A phenylalanine on an exposed strand, set between a threonine and a second phenylalanine, marked the site on VbsA, a response regulator from Vibrio. Its partner was a designed minibinder of 79 residues. Every structure and outcome described here was predicted by computation, and none came from an experiment.

The target sequence was: MNKMNCLIFDDHPLVCVAIKSLLKEQGMTNEVFTATSAKSAFKTLKESNIELLILDVNLADCDGFDFYKRIKSHGYEGKVIFFSAETSQMYSQMAFRSGADGYVCKSENHDILKDAIEAVVKGYTFFKFKQVANEVREMPQLSSRESAVMKYLLQGKSNRDIASVLSISDKTVSTYKRRVLDKFNVKNIVELTRVAGT

The binder began as: MSDKELEKIIEIIKEVAKMLGLEFKEEDIEKADPVIANRLKREGDKLYLYTIIVRKDDDDDDDDDDSEYRLMIKKEEIN

Predicted starting complex, target first:
Amino acid sequence: MNKMNCLIFDDHPLVCVAIKSLLKEQGMTNEVFTATSAKSAFKTLKESNIELLILDVNLADCDGFDFYKRIKSHGYEGKVIFFSAETSQMYSQMAFRSGADGYVCKSENHDILKDAIEAVVKGYTFFKFKQVANEVREMPQLSSRESAVMKYLLQGKSNRDIASVLSISDKTVSTYKRRVLDKFNVKNIVELTRVAGT
Amino acid sequence: MSDKELEKIIEIIKEVAKMLGLEFKEEDIEKADPVIANRLKREGDKLYLYTIIVRKDDDDDDDDDDSEYRLMIKKEEIN
Repeated sequence: MNKMNCLIFDDHPLVCVAIKSLLKEQGMTNEVFTATSAKSAFKTLKESNIELLILDVNLADCDGFDFYKRIKSHGYEGKVIFFSAETSQMYSQMAFRSGADGYVCKSENHDILKDAIEAVVKGYTFFKFKQVANEVREMPQLSSRESAVMKYLLQGKSNRDIASVLSISDKTVSTYKRRVLDKFNVKNIVELTRVAGT
Repeated sequence: MSDKELEKIIEIIKEVAKMLGLEFKEEDIEKADPVIANRLKREGDKLYLYTIIVRKDDDDDDDDDDSEYRLMIKKEEIN
């Protein structure tokens, strides 16, 4: 029996219900837990033997990449599939570099999530990969704060708006922005969008 | 699958292999649908088989360089 205990962490309860229904229909999981907060997710991870985590990136109380890095550092050894509304292939590459097992966009056909779960249960990773026609660049390793700042920069938010959203100072936003630009070896947001957003 | 598409997929496999610290020869690549590459790698006292599978995503977008591929990688310990 290769069935896995699964945790679905998404702050939208209807998404959790939909994924749980999909998992039960597919028949590849044992117990399926849901969480809509980081506190609840951590509790479930501590109290239950979770072997597959389906994890949203944009959570109300945390960043999904931060959450993954945190549970990894505390000994989580199970599989992780990000299931996210973010459609940029950069997020799939970020998930790949973070050591996750898969990345699926919520905009994709639900059969793609089924395929991802089947692949991951069989020991495969499952990622989308887009090849840029010209120079292929290795994606830089970003910290959780750098990733969050980059996300909002690519959405066109000002440093002031980012500072407000992340509850950090303008100076701190500028520091992370510079680090992101330096890691991508670009001079400005326009260049960053060209290398990271497409 | 066209020869041009196959060449792009082989390049993706080589790029992924480089990120994994693997060196694939073209003879290690099974040119089928999907394209599959297998390579053994010794890590410490353990021997691992890496399998890389690449296929083109089903899409309707005919724009030039926006081809998207699905990448599946498996790492399994051999005995």

That phenylalanine was the target's F126. The binder laid its third strand alongside it, with Y69, L71 and I73 forming backbone hydrogen bonds to the target's F129, F127 and T125, while its first helix rested against the target's F96 and F129. Below, positions up to 79 belong to the binder and all higher numbers to the target. Each mutant was compared with the working design, the best found up to that point.

D66→N + R70→F + L71→V seemed, in the prediction, to help binding. R70 had formed a salt bridge with the target's E108 but lay close to the like charge of K128. F70 gave up both interactions, stayed against F126 and K128, and reached I112, a greasy setting that plausibly suited a ring. N66 and V71 kept their predecessors' contacts, and the binder's V16 and M72 newly met F129 and A119. No single mutation could be credited, and all three entered the working design.

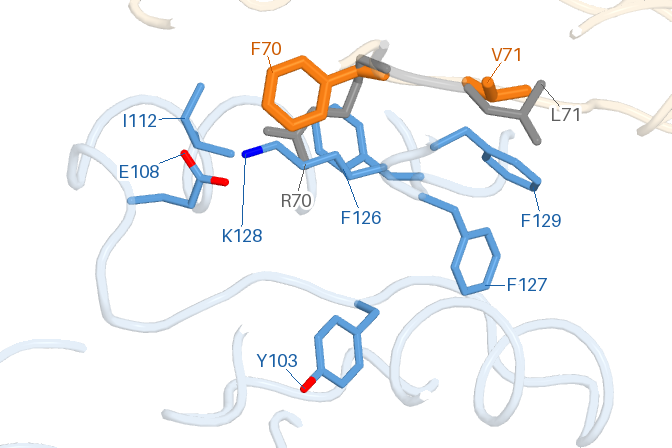
R70→F and L71→V beside the target's E108, I112 and F126 to F129, with old side chains in gray, new ones in orange and target residues in blue. Throughout, dashed lines are the polar contacts of just the one model drawn; the discussion ignores those that don't recur across predictions.

Carrying M72→I, the binder was expected to attach far less firmly. The flexible methionine had lain across the target's A119, Y124, T125 and F126, whereas the mutant could not be placed reliably on the target. A shorter side chain, branched next to the backbone, may have been unable to follow that surface.

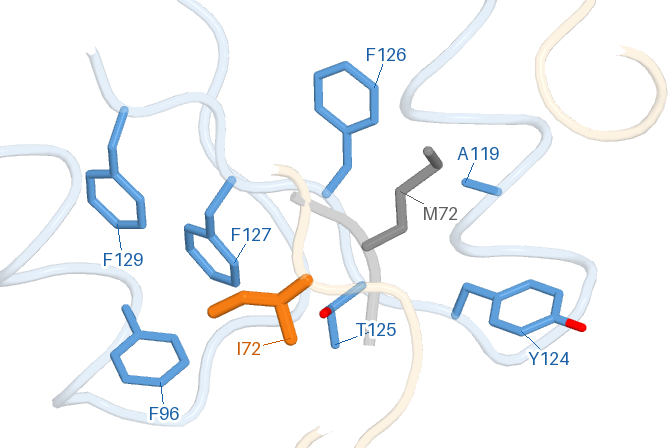
M72→I with the target's A119, Y124, T125 and F126.

With F70→D + V71→W, predicted binding was greatly weakened, and no trustworthy arrangement of the complex emerged. A carboxylate replaced the ring beside the target's I112 and F126, and a bulky indole replaced the small valine against F129. Either a misplaced charge or crowding could have been responsible.

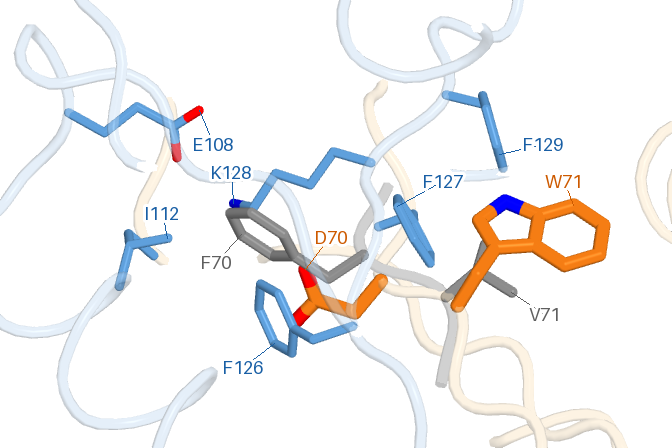
F70→D and V71→W with the target's I112, F126, F127 and F129.

Y69→E was likely a large setback, and the modelled binder again found no settled position. The tyrosine had been hydrogen bonded to the target's F129 through its backbone. Glutamate could in principle make the same bond, which suggested that the side chain mattered for some other reason.

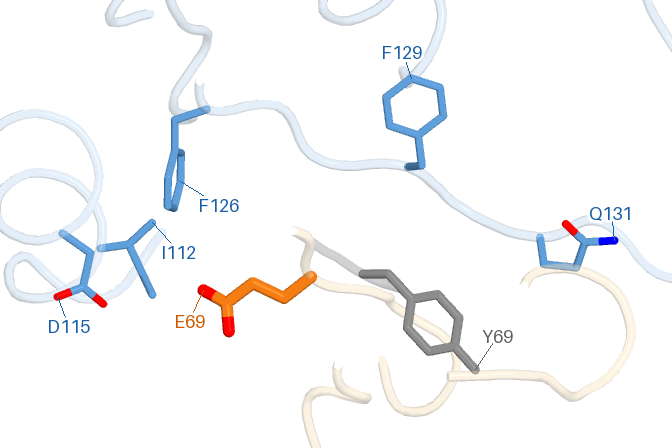
Y69→E, overlaid on the earlier design's pose, near the target's F129 and Q131.

The computed effect of E15→R on binding was favorable. From the first helix, the glutamate had only grazed the target's Q93. Arginine donated a hydrogen bond to the backbone of K130 and leaned on A133, which the binder's D65 no longer touched. Its length and its ability to offer a hydrogen to a carbonyl probably explained the gain, and R15 was carried forward.

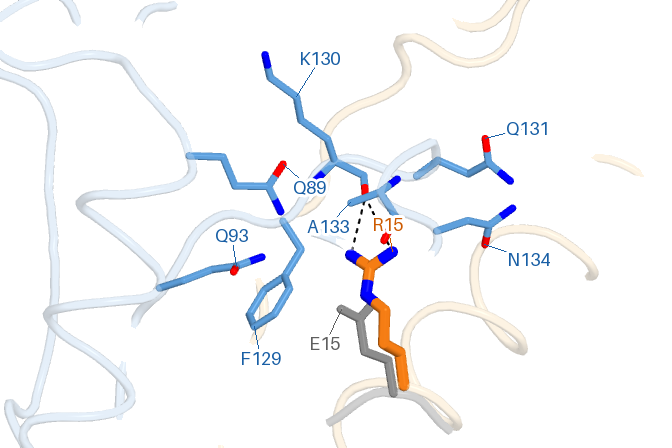
E15→R among the target's Q93, K130 and A133.

The E68→L + Y69→R + F70→H mutant showed sharply reduced binding in the prediction. All three strand positions kept their neighbors, and H70 even added a hydrogen bond to the target's E108. However, the target's K128 lost its salt bridges to both E68 and D57. That loss, a more polar ring beside I112, or the removal of the tyrosine might each have contributed.

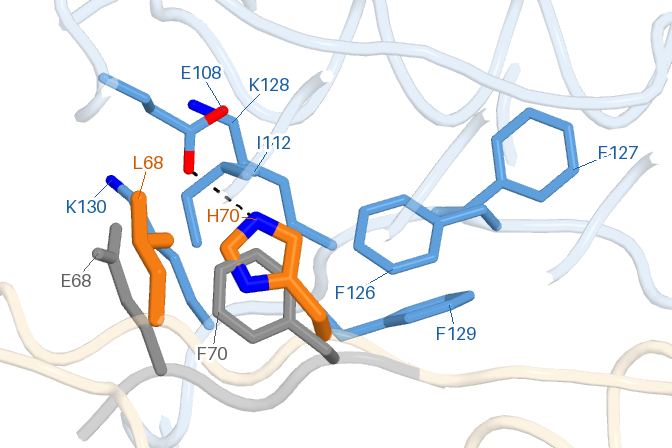
E68→L and F70→H with the target's E108, I112, F126, K128 and K130.

I12→Q + R15→F + M19→V, all in the first helix, was predicted to hurt binding. Q12 took over the hydrogen bond to the target's K130 backbone but gave up the isoleucine's contact with F129. F15 turned to Q93, V132 and V136, and V19 stayed on F96 while adding R97. The new contacts may not have repaid the loss of nonpolar cover on F129, although the mutations were not separated.

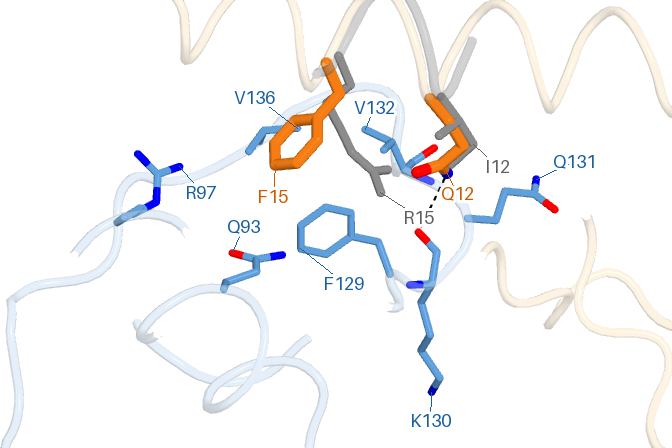
I12→Q and R15→F near the target's Q93, F129, K130, V132 and V136.

With L20→Y + I73→F + K74→Y, the binder was expected to hold the target much less firmly. L20 had brushed the target's F96, I73 had rested on it while pairing with T125, and K74 had bonded to the backbone of K122. The mutant had no dependable binding geometry, so crowding by the added rings remained only a conjecture.

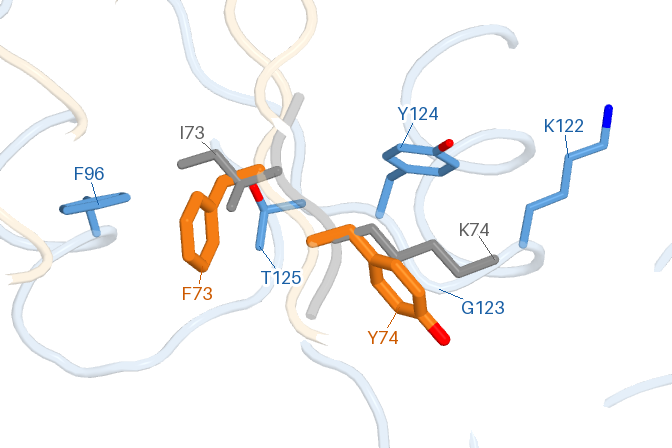
I73→F and K74→Y, overlaid on the earlier design's pose, with the target's F96 and K122 to T125.

V71→L + I73→V weakened computed binding relative to the working design. The backbone bonds to the target's F127 and T125 survived, but L71 lost touch with F129 and the shorter V73 no longer reached F96. In the helix, K8 and V16 also parted from Q131 and F129. Strand pairing apparently needed closely fitted side chains to support it.

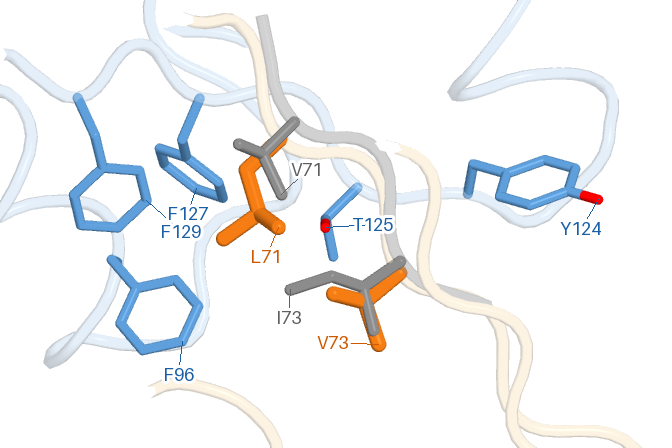
V71→L and I73→V with the target's F96, T125, F127 and F129.

D57→G + F70→V was likely a setback. Glycine removed the loop's salt bridge with the target's K128, along with an awkward approach to E108. Valine still met F126 and K128 but fell short of I112, and the binder's M72 came away from A119. Either the lost charge pair or the smaller side chain could have accounted for the decline.

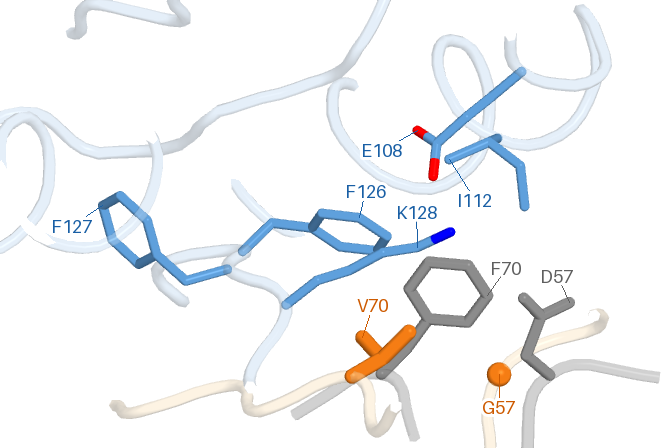
D57→G and F70→V with the target's E108, I112, F126 and K128.

The predicted effect of R55→M + F70→I was unfavorable. On the second strand, R55 had paired with the target's D115, whereas methionine found no lasting partner. Isoleucine retained only F126 among the ring's former neighbors, and the binder's T51 and M72 slipped from Y124 and A119. Nonpolar character alone did not seem to replace what the original residues had supplied.

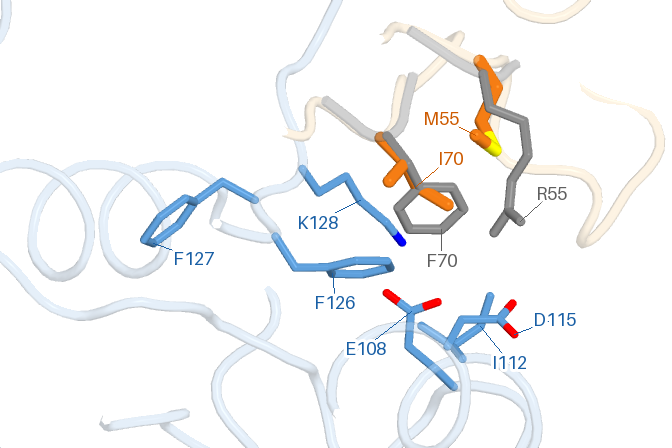
R55→M and F70→I with the target's I112, D115, F126 and K128.

The F70→D mutant showed greatly reduced binding in the model. Aspartate formed a salt bridge with the target's K128, but the binder's E68 lost its own bridge to that lysine, and contact with I112 disappeared. One ion pair had in effect been exchanged for another at the price of the ring. Because this mutation came alone, it gave the clearest evidence for the value of F70.

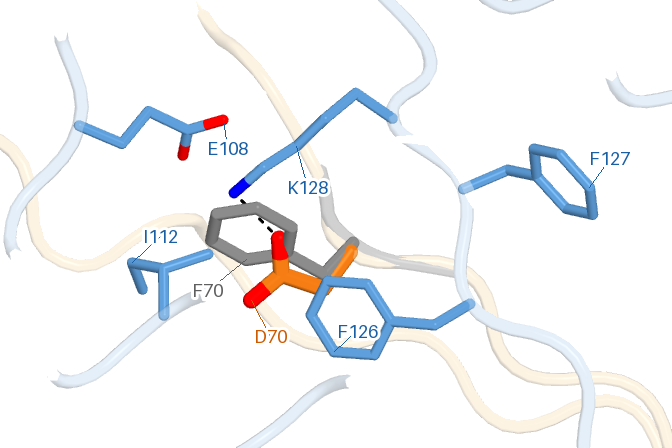
F70→D beside the target's E108, I112, F126 and K128.

Y69→Q seemed to hurt predicted binding severely. Glutamine preserved the backbone bond to the target's F129 and the contact with Q131, and the binder's I12 and S67 even gained contacts with Q131. The interface offered no explanation. Tyrosine may have steadied the binder's own strand, an idea consistent with the poor showing of mutants bearing glutamate or arginine there.

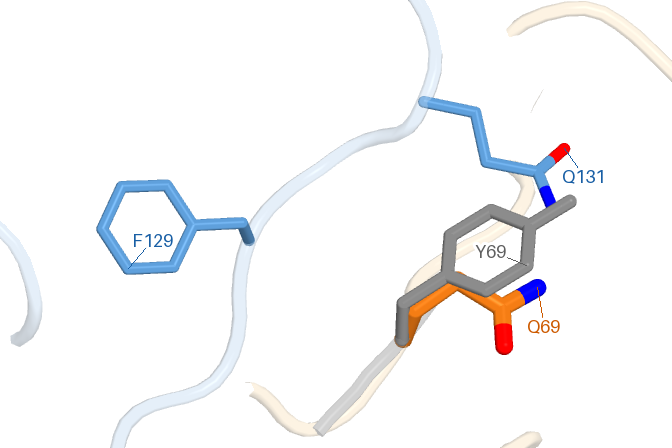
Y69→Q with the target's F129 and Q131.

Carrying K74→L, the binder was predicted to attach far more loosely. Leucine still lay against the target's G123 and Y124 but could not replace the lysine's hydrogen bond to the K122 backbone, and the binder's T51 left Y124. The amino group, and not just the aliphatic stalk, probably helped fasten this end of the strand.

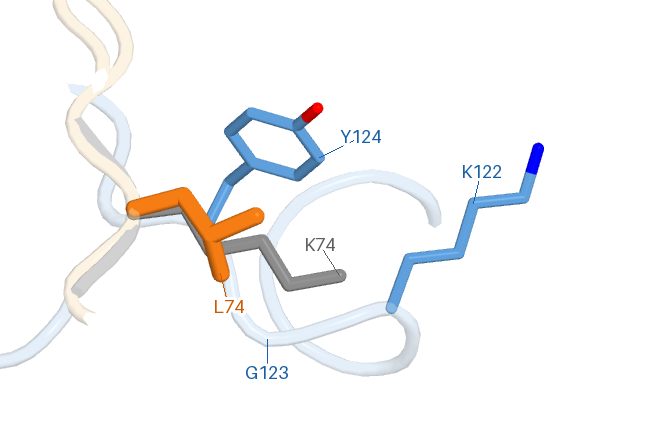
K74→L with the target's K122, G123 and Y124.

With E11→F + R55→M, modelled binding was weakened. E11 had scarcely reached the target's Q131, and phenylalanine made no persistent contact. Methionine again abolished the salt bridge to D115, and T51 again left Y124, although I12 and L20 gained Q131 and F96. The recurrence cast suspicion on the loss of R55, but that mutation was never tried alone.

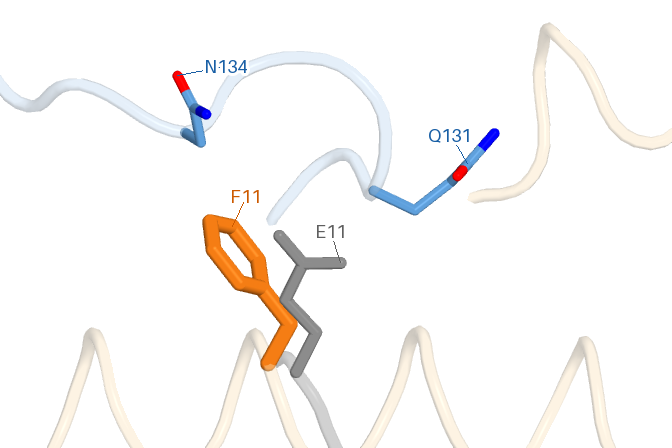
E11→F near the target's Q131 and N134.

R15→E + D57→V + E68→A was likely a step backward. E15 traded the hydrogen bond to the target's K130 backbone for a salt bridge with R137. V57 and A68 both touched K128 but could no longer balance its charge. The result agreed with the earlier preference for arginine at position 15, while leaving the share of the two lost acids uncertain.

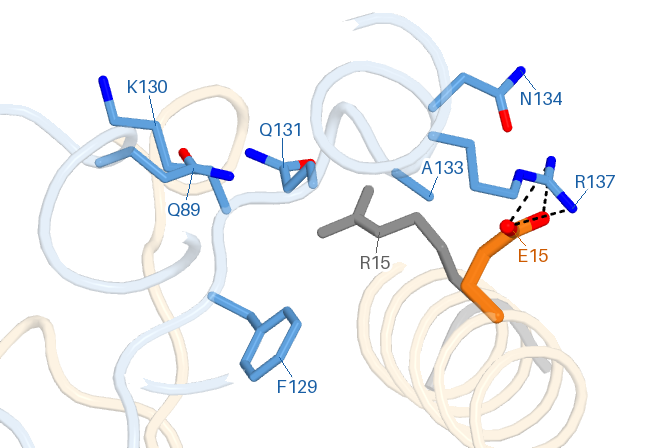
R15→E among the target's K130, A133 and R137.

The computed effect of K8→N + I52→F was favorable. Asparagine lay against the target's Q131 as lysine had, and position 52, on the second strand, had no sustained contact with the target before or after. Elsewhere, the helix residues V16 and L20 settled onto the target's F96. The larger residue at 52 may have adjusted the helix from within the binder, but neither mutation was isolated. Both were kept.

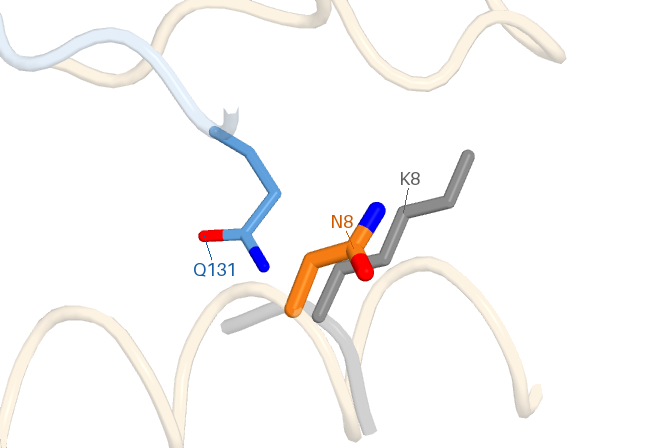
K8→N beside the target's Q131.

This mutant was the best design overall, and it was predicted to bind far better than the starting design, with a confidently modelled interface. It combined K8→N + E15→R + I52→F + D66→N + R70→F + L71→V.

Its sequence was: MSDKELENIIEIIKRVAKMLGLEFKEEDIEKADPVIANRLKREGDKLYLYTFIVRKDDDDDDDDDNSEYFVMIKKEEIN

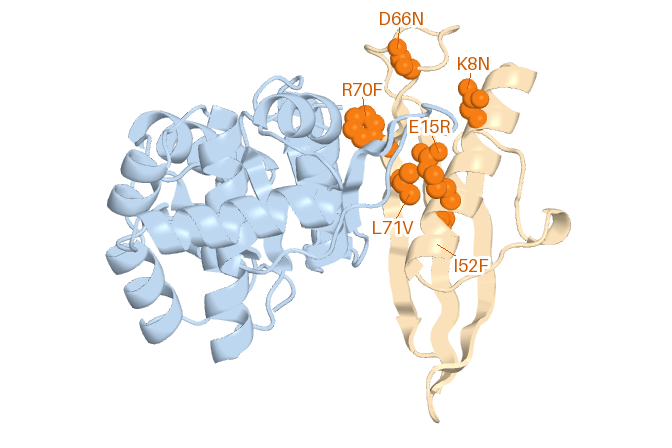
The whole final complex, with the target in pale blue, the binder in pale orange and the side chains that differ from the start as orange spheres.

What the predictions favored against VbsA was a strand paired with the target's backbone from T125 to F129 and supported by well-fitted side chains. One face called for phenylalanine at 70, against the target's I112 and F126, and a flexible methionine at 72, reaching A119 and Y124. The other did best with compact, branched residues, V71 and I73, which joined the nonpolar side of the helix in covering the target's F129 and F96. Tyrosine was strongly preferred at 69, for reasons the contacts did not reveal.

Around this core, the predictions favored long hydrogen-bond donors, R15 and K74, directed at the target's backbone at K130 and K122. On the weaker evidence of combined mutations, they also favored R55 opposite D115, acids at 57 and 68 near K128, and N8 together with F52. The changes to avoid were an acid or a smaller aliphatic residue at 70, isoleucine at 72, a nonaromatic polar residue at 69, loss of the donor at 74 and, less certainly, bulky rings at 71 or 73.